Designing a nanobody against a Cytophagales HTH LytTR-type domain-containing protein

Target sequence: MNQPAAPTSCIHIGGYAHVQPEEILFCRGDSNYTHVYFVKRRKMTVATTLGTLEDRLTAEGFVRVNRSELVNRNHIENYDGHRVTLSNGTMMPISRRRRKDVRQQLESAFGVFQTLPLQYA

Starting nanobody, with residues numbered sequentially along each chain rather than by an antibody scheme: QVQLQESGGGLVQAGGSLRLSCAASGIISGNSDLAWYRQTPGKQRERIAIINDKGSTEYVDSVKGRFTISRDDAKNTMYLQMNSLIPEDTAVYYCNLIDRPPGGFRLFWGRGTQVTVSS

Predicted structure:
């Protein structure tokens, strides 16, 4: 995996809250609110929609797995094509229509040698 | 279900060596790639070494010549020999398994082991 240019490390999630992406385990949408679950601190509920957070977090390695859940790929412990399990044991189904896209994102991120660029495929 | 467990981390002085191990449990299809990643606080996880099922390896430039990945399929274990350690190698090290059953793709991670290199 190519290491991106070091981002400044904080992402705005709502109100005045800015967090480092690695602190976030996953996000769960709830109508017009989103619950942001963290590795080592209490969850936050923000008045930012899941779709808006997805837009902000996609470049940081977050993957939308179903209608209501956006996961940090760096906290995926298991992936089997149909479900992800996170490092805290939380299991989430991948919606049928998203399975191909999720596989492509995870395979692109983790499934190739770093020095074998796609131009040889 | 496959579970991965890293071991061998710890505190070491600059110039020293450590050997990390990653033991896999569960059923593996036999077409698997194994990798080591590392992560420092505030940064993204970086893949530093990978070995495929045929023993071919790749490394990032910052560790090439100092680190060696290997696998022992009889023990379902992979290793990372880390030599000539420098303080910049301080990180949590994670093992990663990519398993490719027919028509499929599965991904597994260990929980990580801390390596700290003092000057």
């Amino acid at each position: 995996m190519n290491q991106p240019a070091a981002p400044t490390s904080c992402i705005h999630i709502g109100g005045y809250a800015h967090v480092q992406p690695e602190e976030i385990l996953f996000c769960r949408g709830d109508s017009n609110y989103t619950h942001v679950y963290f590795v080592k601190r209490r969850k936050m509920t923000v008045a930012t929609t899941l779709g808006t957070l997805e837009d902000r977090l996609t470049a940081e390695g977050f993957v939308r797995v179903n209608r209501s859940e956006l996961v940090n790929r760096n906290h995926i412990e298991n992936y089997d094509g149909h479900r992800v399990t996170l490092s805290n044991g939380t299991m989430m189904p991948i919606s049928r229509r998203r399975r191909k896209d999720v596989r492509q994102q995870l395979e692109s991120a983790f499934g190739v040698f770093q020095t074998l660029p796609l131009q040889y495929a | 279900q496959v579970q991965l467990q890293e071991s061998g981390g710890g505190l070491v002085q600059a110039g020293g060596s450590l050997r990390l191990s990653c033991a896999a449990s569960g059923i593996i299809s036999g077409n698997s790639d194994l990798a080591w990643y590392r992560q420092t606080p505030g940064k993204q996880r970086e893949r530093i070494a990978i070995i495929n099922d045929k023993g071919s390896t790749e490394y990032v430039d910052s560790v090439k010549g100092r680190f060696t990945i290997s696998r022992d399929d009889a023990k379902n274990t992979m290793y990372l020999q880390m030599n000539s350690l420098i303080p910049e190698d301080t990180a949590v090290y994670y093992c990663n398994l990519i398993d490719r059953p027919p028509g499929g793709f599965r991904l597994f991670w260990g929980r990580g082991t801390q390596v700290t290199v003092s000057s």

All structures and binding effects here are computational predictions, and none comes from an experiment.

What does G104F do to the starting design, our first baseline? The binder's G104, in CDR3, only grazes the target's R103. The mutation is predicted to be neutral, so the baseline stays. F104 also just grazes R103, which suggests that the added ring finds little surface to cover.

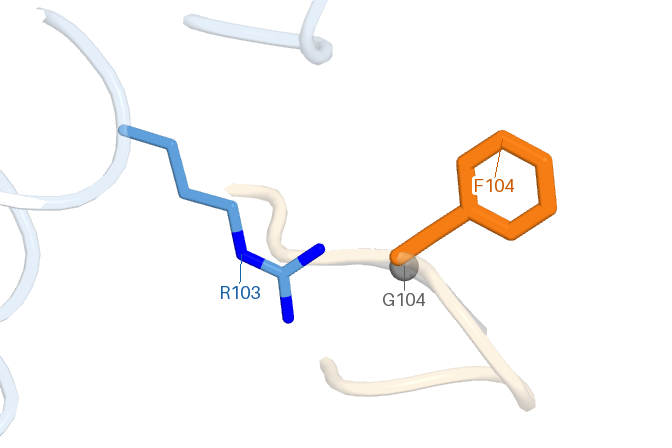
G104F beside the target's R103, with the old residue in gray, the new one in orange and the target's residues in blue. Throughout, dashed lines are the polar contacts of just the one model drawn; the text counts only contacts that most of the models share.

What happens with R106L? The binder's R106, also in CDR3, rests against the target's D80. This candidate ranks about level with the baseline and is set aside. L106 still lies against D80, and the binder's F105 gains contact with the target's G111. Although D80 is acidic, a positive charge beside it seems dispensable in this design.

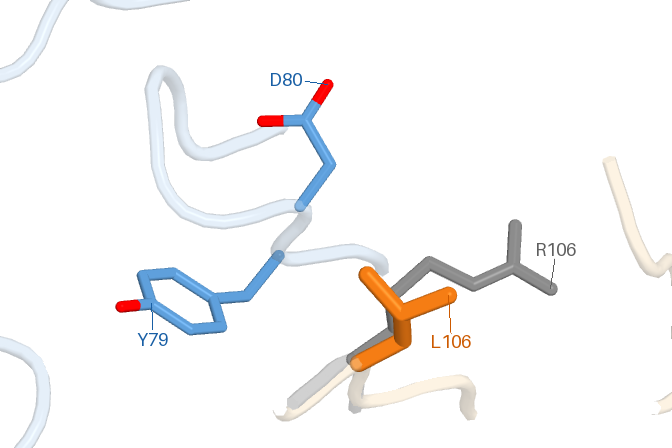
R106L, shown with the target's Y79 and D80.

How does the pair I50M/G104Q fare? The binder's I50, in CDR2, sits against the target's F113, while G104 has only its faint contact with R103. The pair is predicted to improve binding and becomes the baseline. M50 keeps the contact with F113, and Q104 remains at the edge of R103. Elsewhere, the binder's F105 reaches the target's G111, and the binder's Y37 loses the target's F110. Flexible, unbranched methionine may fit an aromatic ring more easily than isoleucine does, but this candidate cannot separate the two mutations.

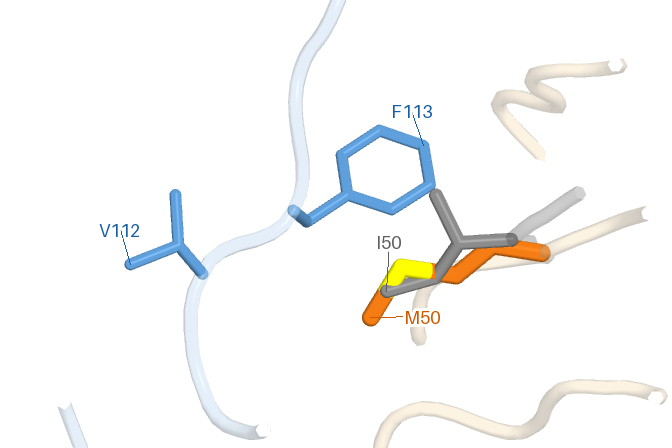
I50M, shown with the target's V112 and F113.

What about T57P? The binder's T57, in CDR2, brushes the target's F113. The mutation is predicted to be harmless but brings no gain, and it is not kept. P57 has no lasting contact with the target. In the framework, the binder's R45 picks up a hydrogen bond to the backbone of the target's N74, and its R111 settles against the target's E77. Position 57 probably contributes too little for the swap to matter.

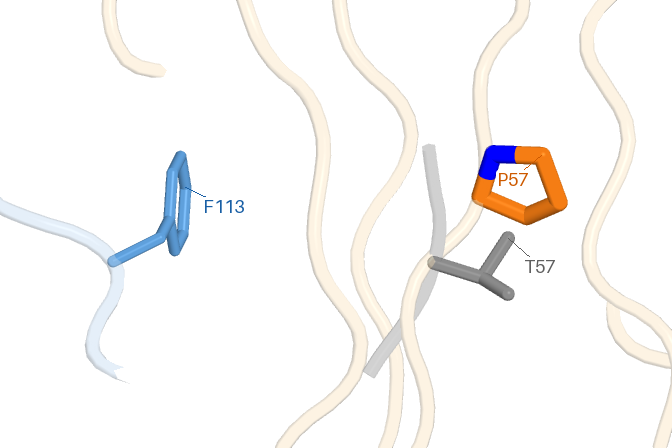
T57P, shown with the target's F113.

What follows from I98P/F105I, both in CDR3? The binder's I98 lies against the target's F110, and F105 spreads across the target's Y79, R103, L106, E107 and G111. The candidate underperforms severely in silico and is dropped. No reliable bound arrangement emerges, so there are no new contacts to read. Isoleucine may be too small to cover what phenylalanine did, and proline may distort the base of the loop by restricting the backbone and removing its amide hydrogen. Either could be responsible.

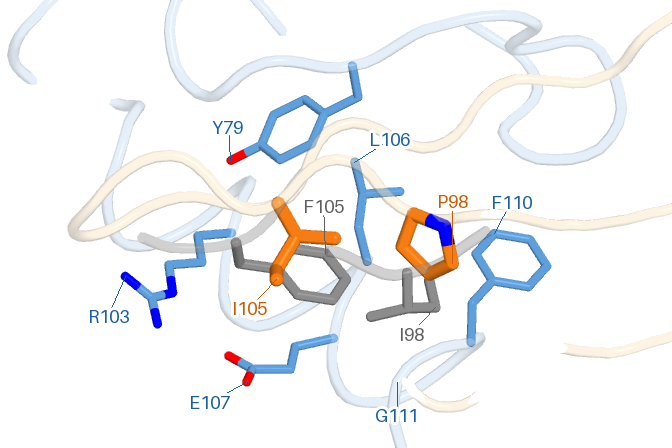
I98P/F105I laid onto the earlier design's pose, with the target's Y79, R103, L106, E107, F110 and G111.

How does N52Y compare with the baseline? The binder's N52, in CDR2, leans on the target's F113. The mutation is predicted to be beneficial, and the baseline now carries I50M/N52Y/G104Q. Y52 itself touches F113 only lightly. The binder's W109 gains contact with the target's I76, while I98 loosens from F110. The local contacts do not explain the gain, though the larger ring may subtly change how the whole binder sits.

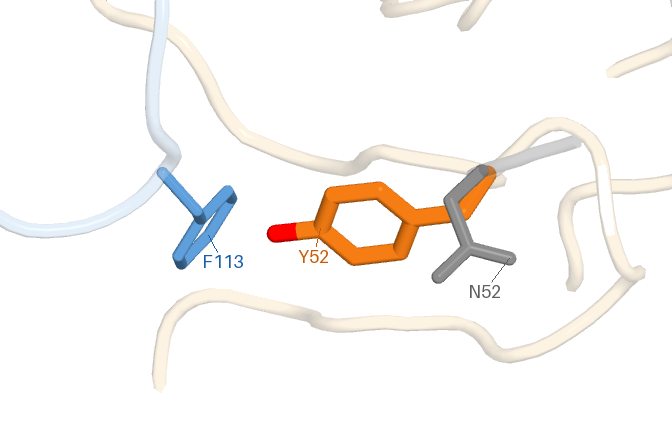
N52Y, shown with the target's F113.

What comes of E58Y/R106L? The binder's E58, in CDR2, presses against the target's F113, and R106 against D80. The candidate ranks worse, and the baseline holds. The binder shifts on the target, leaving Y58 with just a glancing contact to the target's P117, while L106 stays at D80. The binder's R47 gains a hydrogen bond to the backbone of the target's G111, but the F105 contact with G111 and the W109 contact with I76 disappear. The binder's R100 also comes close to the target's R103, where the two positive charges would repel. R106L was neutral earlier, which makes E58Y the likelier cause, although the baseline has changed since then.

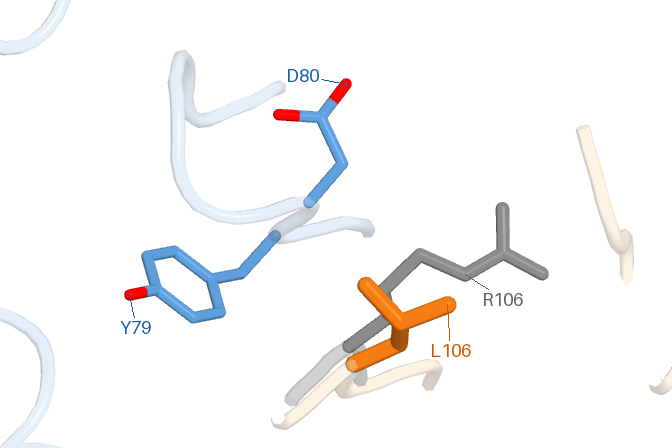
R106L, shown with the target's Y79 and D80.

How about I98W/Q104F? In the baseline, the binder's I98 is only just in contact with the target's F110, as is Q104 with R103. The pair is predicted to be strongly deleterious and is discarded. The model cannot place this binder with confidence. Phenylalanine at 104 was tolerated in the starting design, so suspicion falls on tryptophan, which may be too bulky for the base of CDR3. The mutation at 98 is not tested alone, however.

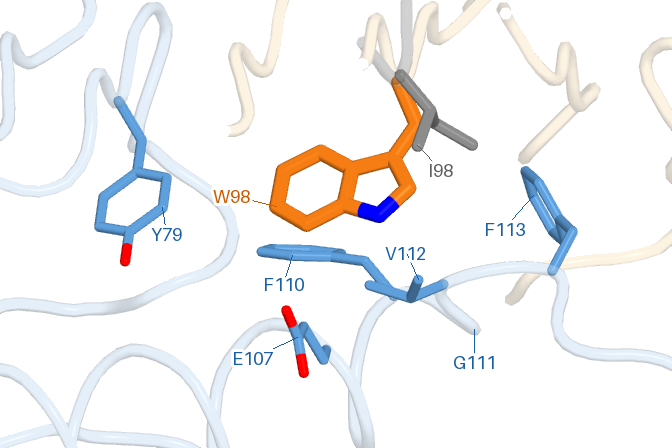
I98W, shown with the target's Y79, E107, F110, G111, V112 and F113.

What does E58A do? It shortens the binder side chain that lies against the target's F113. The mutation is predicted to impair binding greatly and is not kept. The binder moves, A58 only skims the target's Q119, and W109 loses the target's I76. Alanine has neither the reach nor the charge of glutamate. Since tyrosine also left F113, size alone is unlikely to be what holds this position in place.

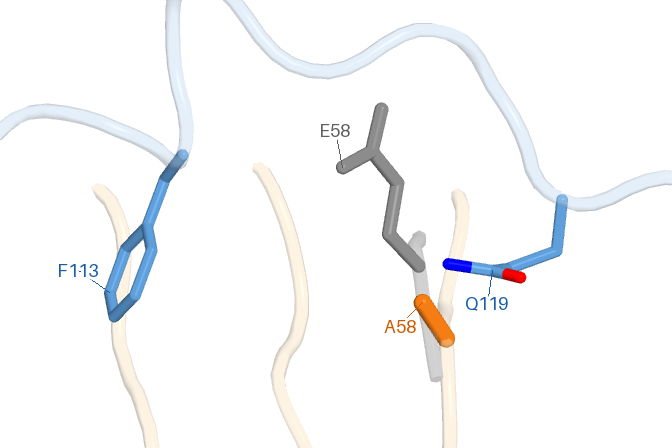
E58A, shown with the target's F113 and Q119.

Where does M50E/Y59M lead? Both binder positions are in CDR2, where M50 rests on the target's F113 and Y59 has slight contact with it. The candidate ranks far worse, leaving the baseline unchanged. E50 still touches F113 and adds a hydrogen bond to its backbone, while M59 stays marginal. The binder shifts, however, and both the F105 contact with G111 and the W109 contact with I76 are lost. Placing a carboxylate against a hydrophobic residue may cost more in lost water interactions than the hydrogen bond repays. Y59M may also share the blame.

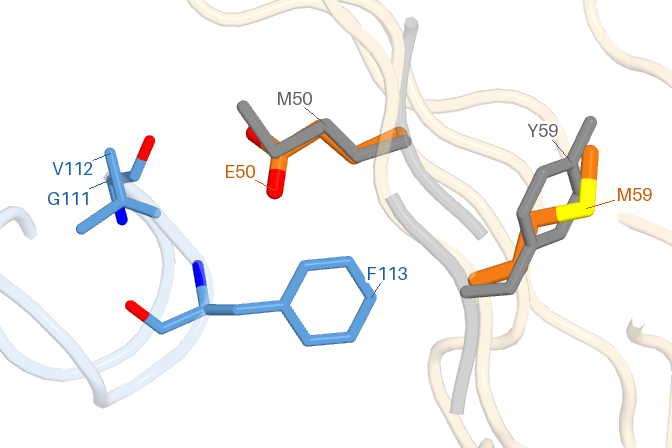
M50E/Y59M, shown with the target's G111, V112 and F113.

What is the effect of Y52R? The binder's Y52 has only a light touch on the target's F113. The mutation is predicted to be very harmful and is dropped. R52 lies against F113 and forms a hydrogen bond with its backbone, and I98 regains F110, while W109 loses I76. A charged, flexible side chain may suit this spot less well than a neutral ring, but the contacts hardly account for so large a fall. More contact at the mutated residue does not guarantee a better design.

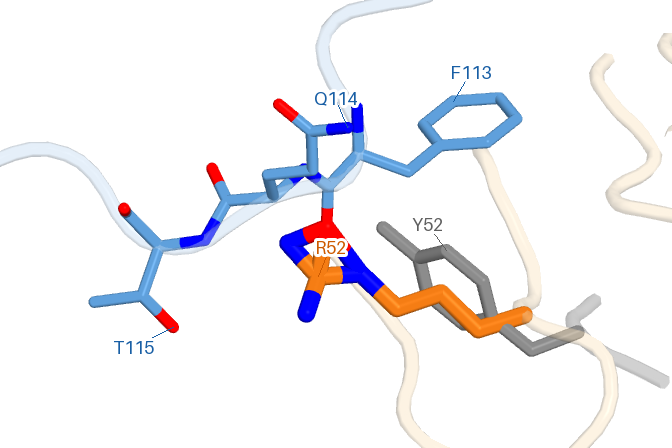
Y52R, shown with the target's F113, Q114 and T115.

How does R106K fare? The binder's R106 still sits against the target's D80. This candidate outperforms the baseline in silico and replaces it, carrying I50M/N52Y/G104Q/R106K. K106 keeps the contact with D80. The binder's R45 gains a hydrogen bond to the backbone of the target's I76, and I98 now meets the target's G111. Lysine retains the positive charge with a smaller tip, which may let the binder seat better. Charge alone cannot be the explanation, since arginine has it too and did no better than leucine.

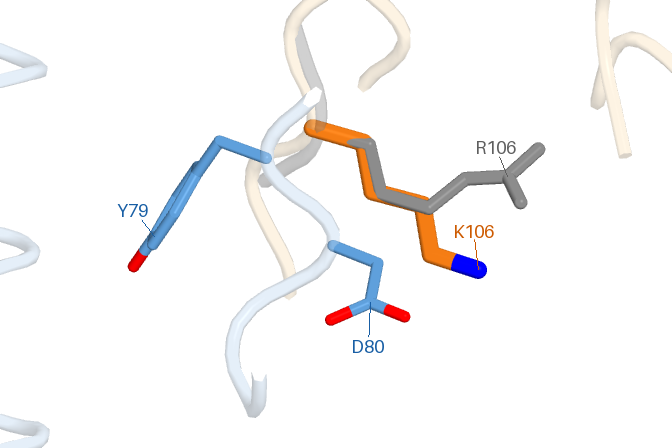
R106K, shown with the target's Y79 and D80.

What happens with E58R? The mutation reverses the charge of the binder residue resting on the target's F113. It is predicted to be highly deleterious, so E58 stays. R58 makes no consistent contact with the target. Across the interface, the binder's R45 loses its hydrogen bond to I76, R47 no longer lies against F110, and Y52 loses a hydrogen bond that it makes to the F113 backbone in the current baseline. Like tyrosine and alanine, arginine fails to stay on F113. Glutamate may help organize the neighboring binder side chains, although the contacts do not show how.

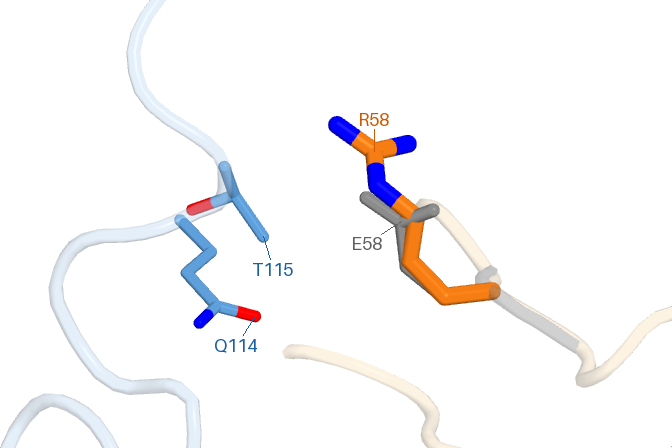
E58R with the old binder laid onto the new pose, shown with the target's Q114 and T115.

What does Y52N, a return to the starting residue, do now? The binder's Y52 is hydrogen bonded to the backbone of the target's F113. The candidate ranks much worse and is not adopted. N52 touches F113 without that bond, the binder shifts, and its D33 also comes against F113. In the framework, Q44 loses the target's N74, R45 its bond to I76, and R47 its contact with F110. Tyrosine has outranked both asparagine and arginine, so its rigid ring and polar tip together may help steady the arrangement.

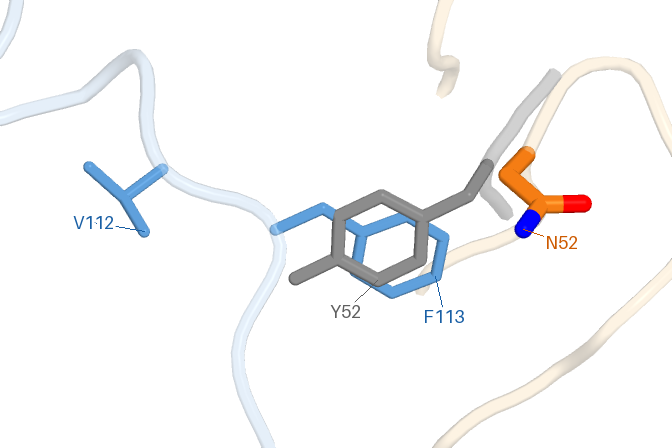
Y52N, shown with the target's V112 and F113.

And what of M50I, which also restores a starting residue? The binder's M50 now lies across the target's V112 and F113. The mutation is predicted to impair binding sharply, and M50 is retained. I50 has no stable target contact, and the binder's R100 approaches the like-charged R103 of the target. Q44 loses the target's E22, while the R45 bond to I76 and the R47 contact with F110 also go. This candidate isolates position 50 and shows that methionine matters in the current design. Isoleucine is hydrophobic too, so the longer, more adaptable shape is probably what counts.

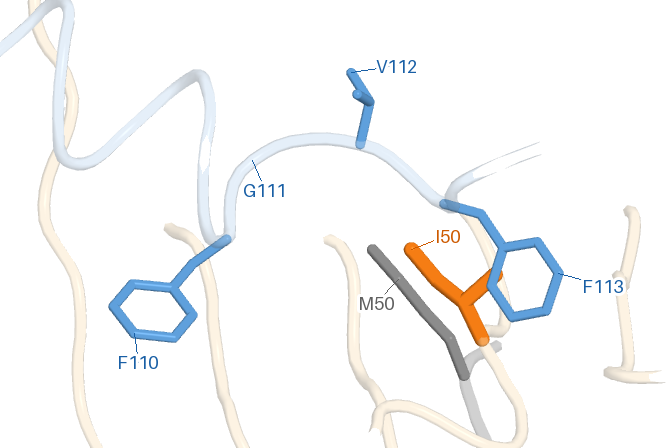
M50I, shown with the target's F110, G111, V112 and F113.

What results from K106L? The binder's K106 rests against the target's D80. The candidate underperforms by a wide margin in silico and is set aside. L106 still touches D80, but Q44 loses N74 and R45 loses its bond to I76. Leucine matched arginine in the starting design, yet both fall short of lysine in this one. The advantage may come from combining a slim side chain with a positive charge near an acid, though the contact with D80 looks similar for all three.

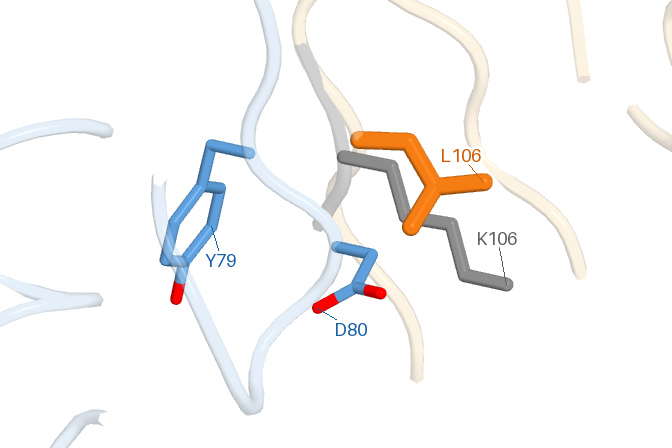
K106L, shown with the target's Y79 and D80.

The best design overall carries I50M/N52Y/G104Q/R106K. It ranks far better than the starting nanobody, and its interface is predicted with confidence.

Final sequence: QVQLQESGGGLVQAGGSLRLSCAASGIISGNSDLAWYRQTPGKQRERIAMIYDKGSTEYVDSVKGRFTISRDDAKNTMYLQMNSLIPEDTAVYYCNLIDRPPGQFKLFWGRGTQVTVSS

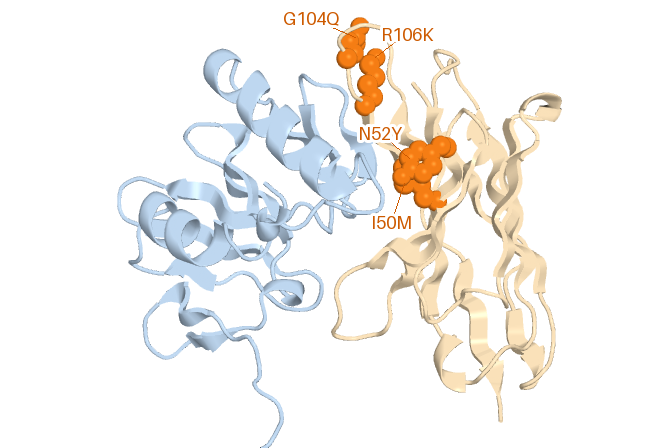
The whole final complex, with the target in pale blue, the binder in pale orange and the side chains that differ from the start as orange spheres.

What does this target want from a binder? The predictions favor covering its hydrophobic stretch from F110 to F113. That means a flexible methionine at binder position 50 against V112 and F113, a tyrosine at 52 bonding to the F113 backbone, and a glutamate at 58 beside that residue. The binder's R47 adds hydrogen bonds to the backbone of F110 and V112.

Along the target's I76 to D80, the modelled interface rests on backbone hydrogen bonds from the binder's L107 to Y79 and from W109 to E77, with lysine favored at 106 next to D80. The binder's F105 lays its ring between Y79 and the target helix bearing R103, L106 and E107. Around these, the binder's R45 bonds to the backbone of N74 and I76, while R100 and R111 form salt bridges with the target's E107 and E77, respectively. These supporting residues were never varied alone, so their importance is inferred from the structure.

Binder positions 57 and 104 appear more forgiving. The predictions argue against replacing E58, against isoleucine at 50, and against asparagine or arginine at 52. Glutamate at 50, proline or tryptophan at 98, and isoleucine at 105 are also best avoided, with the caution that each was seen only alongside another mutation.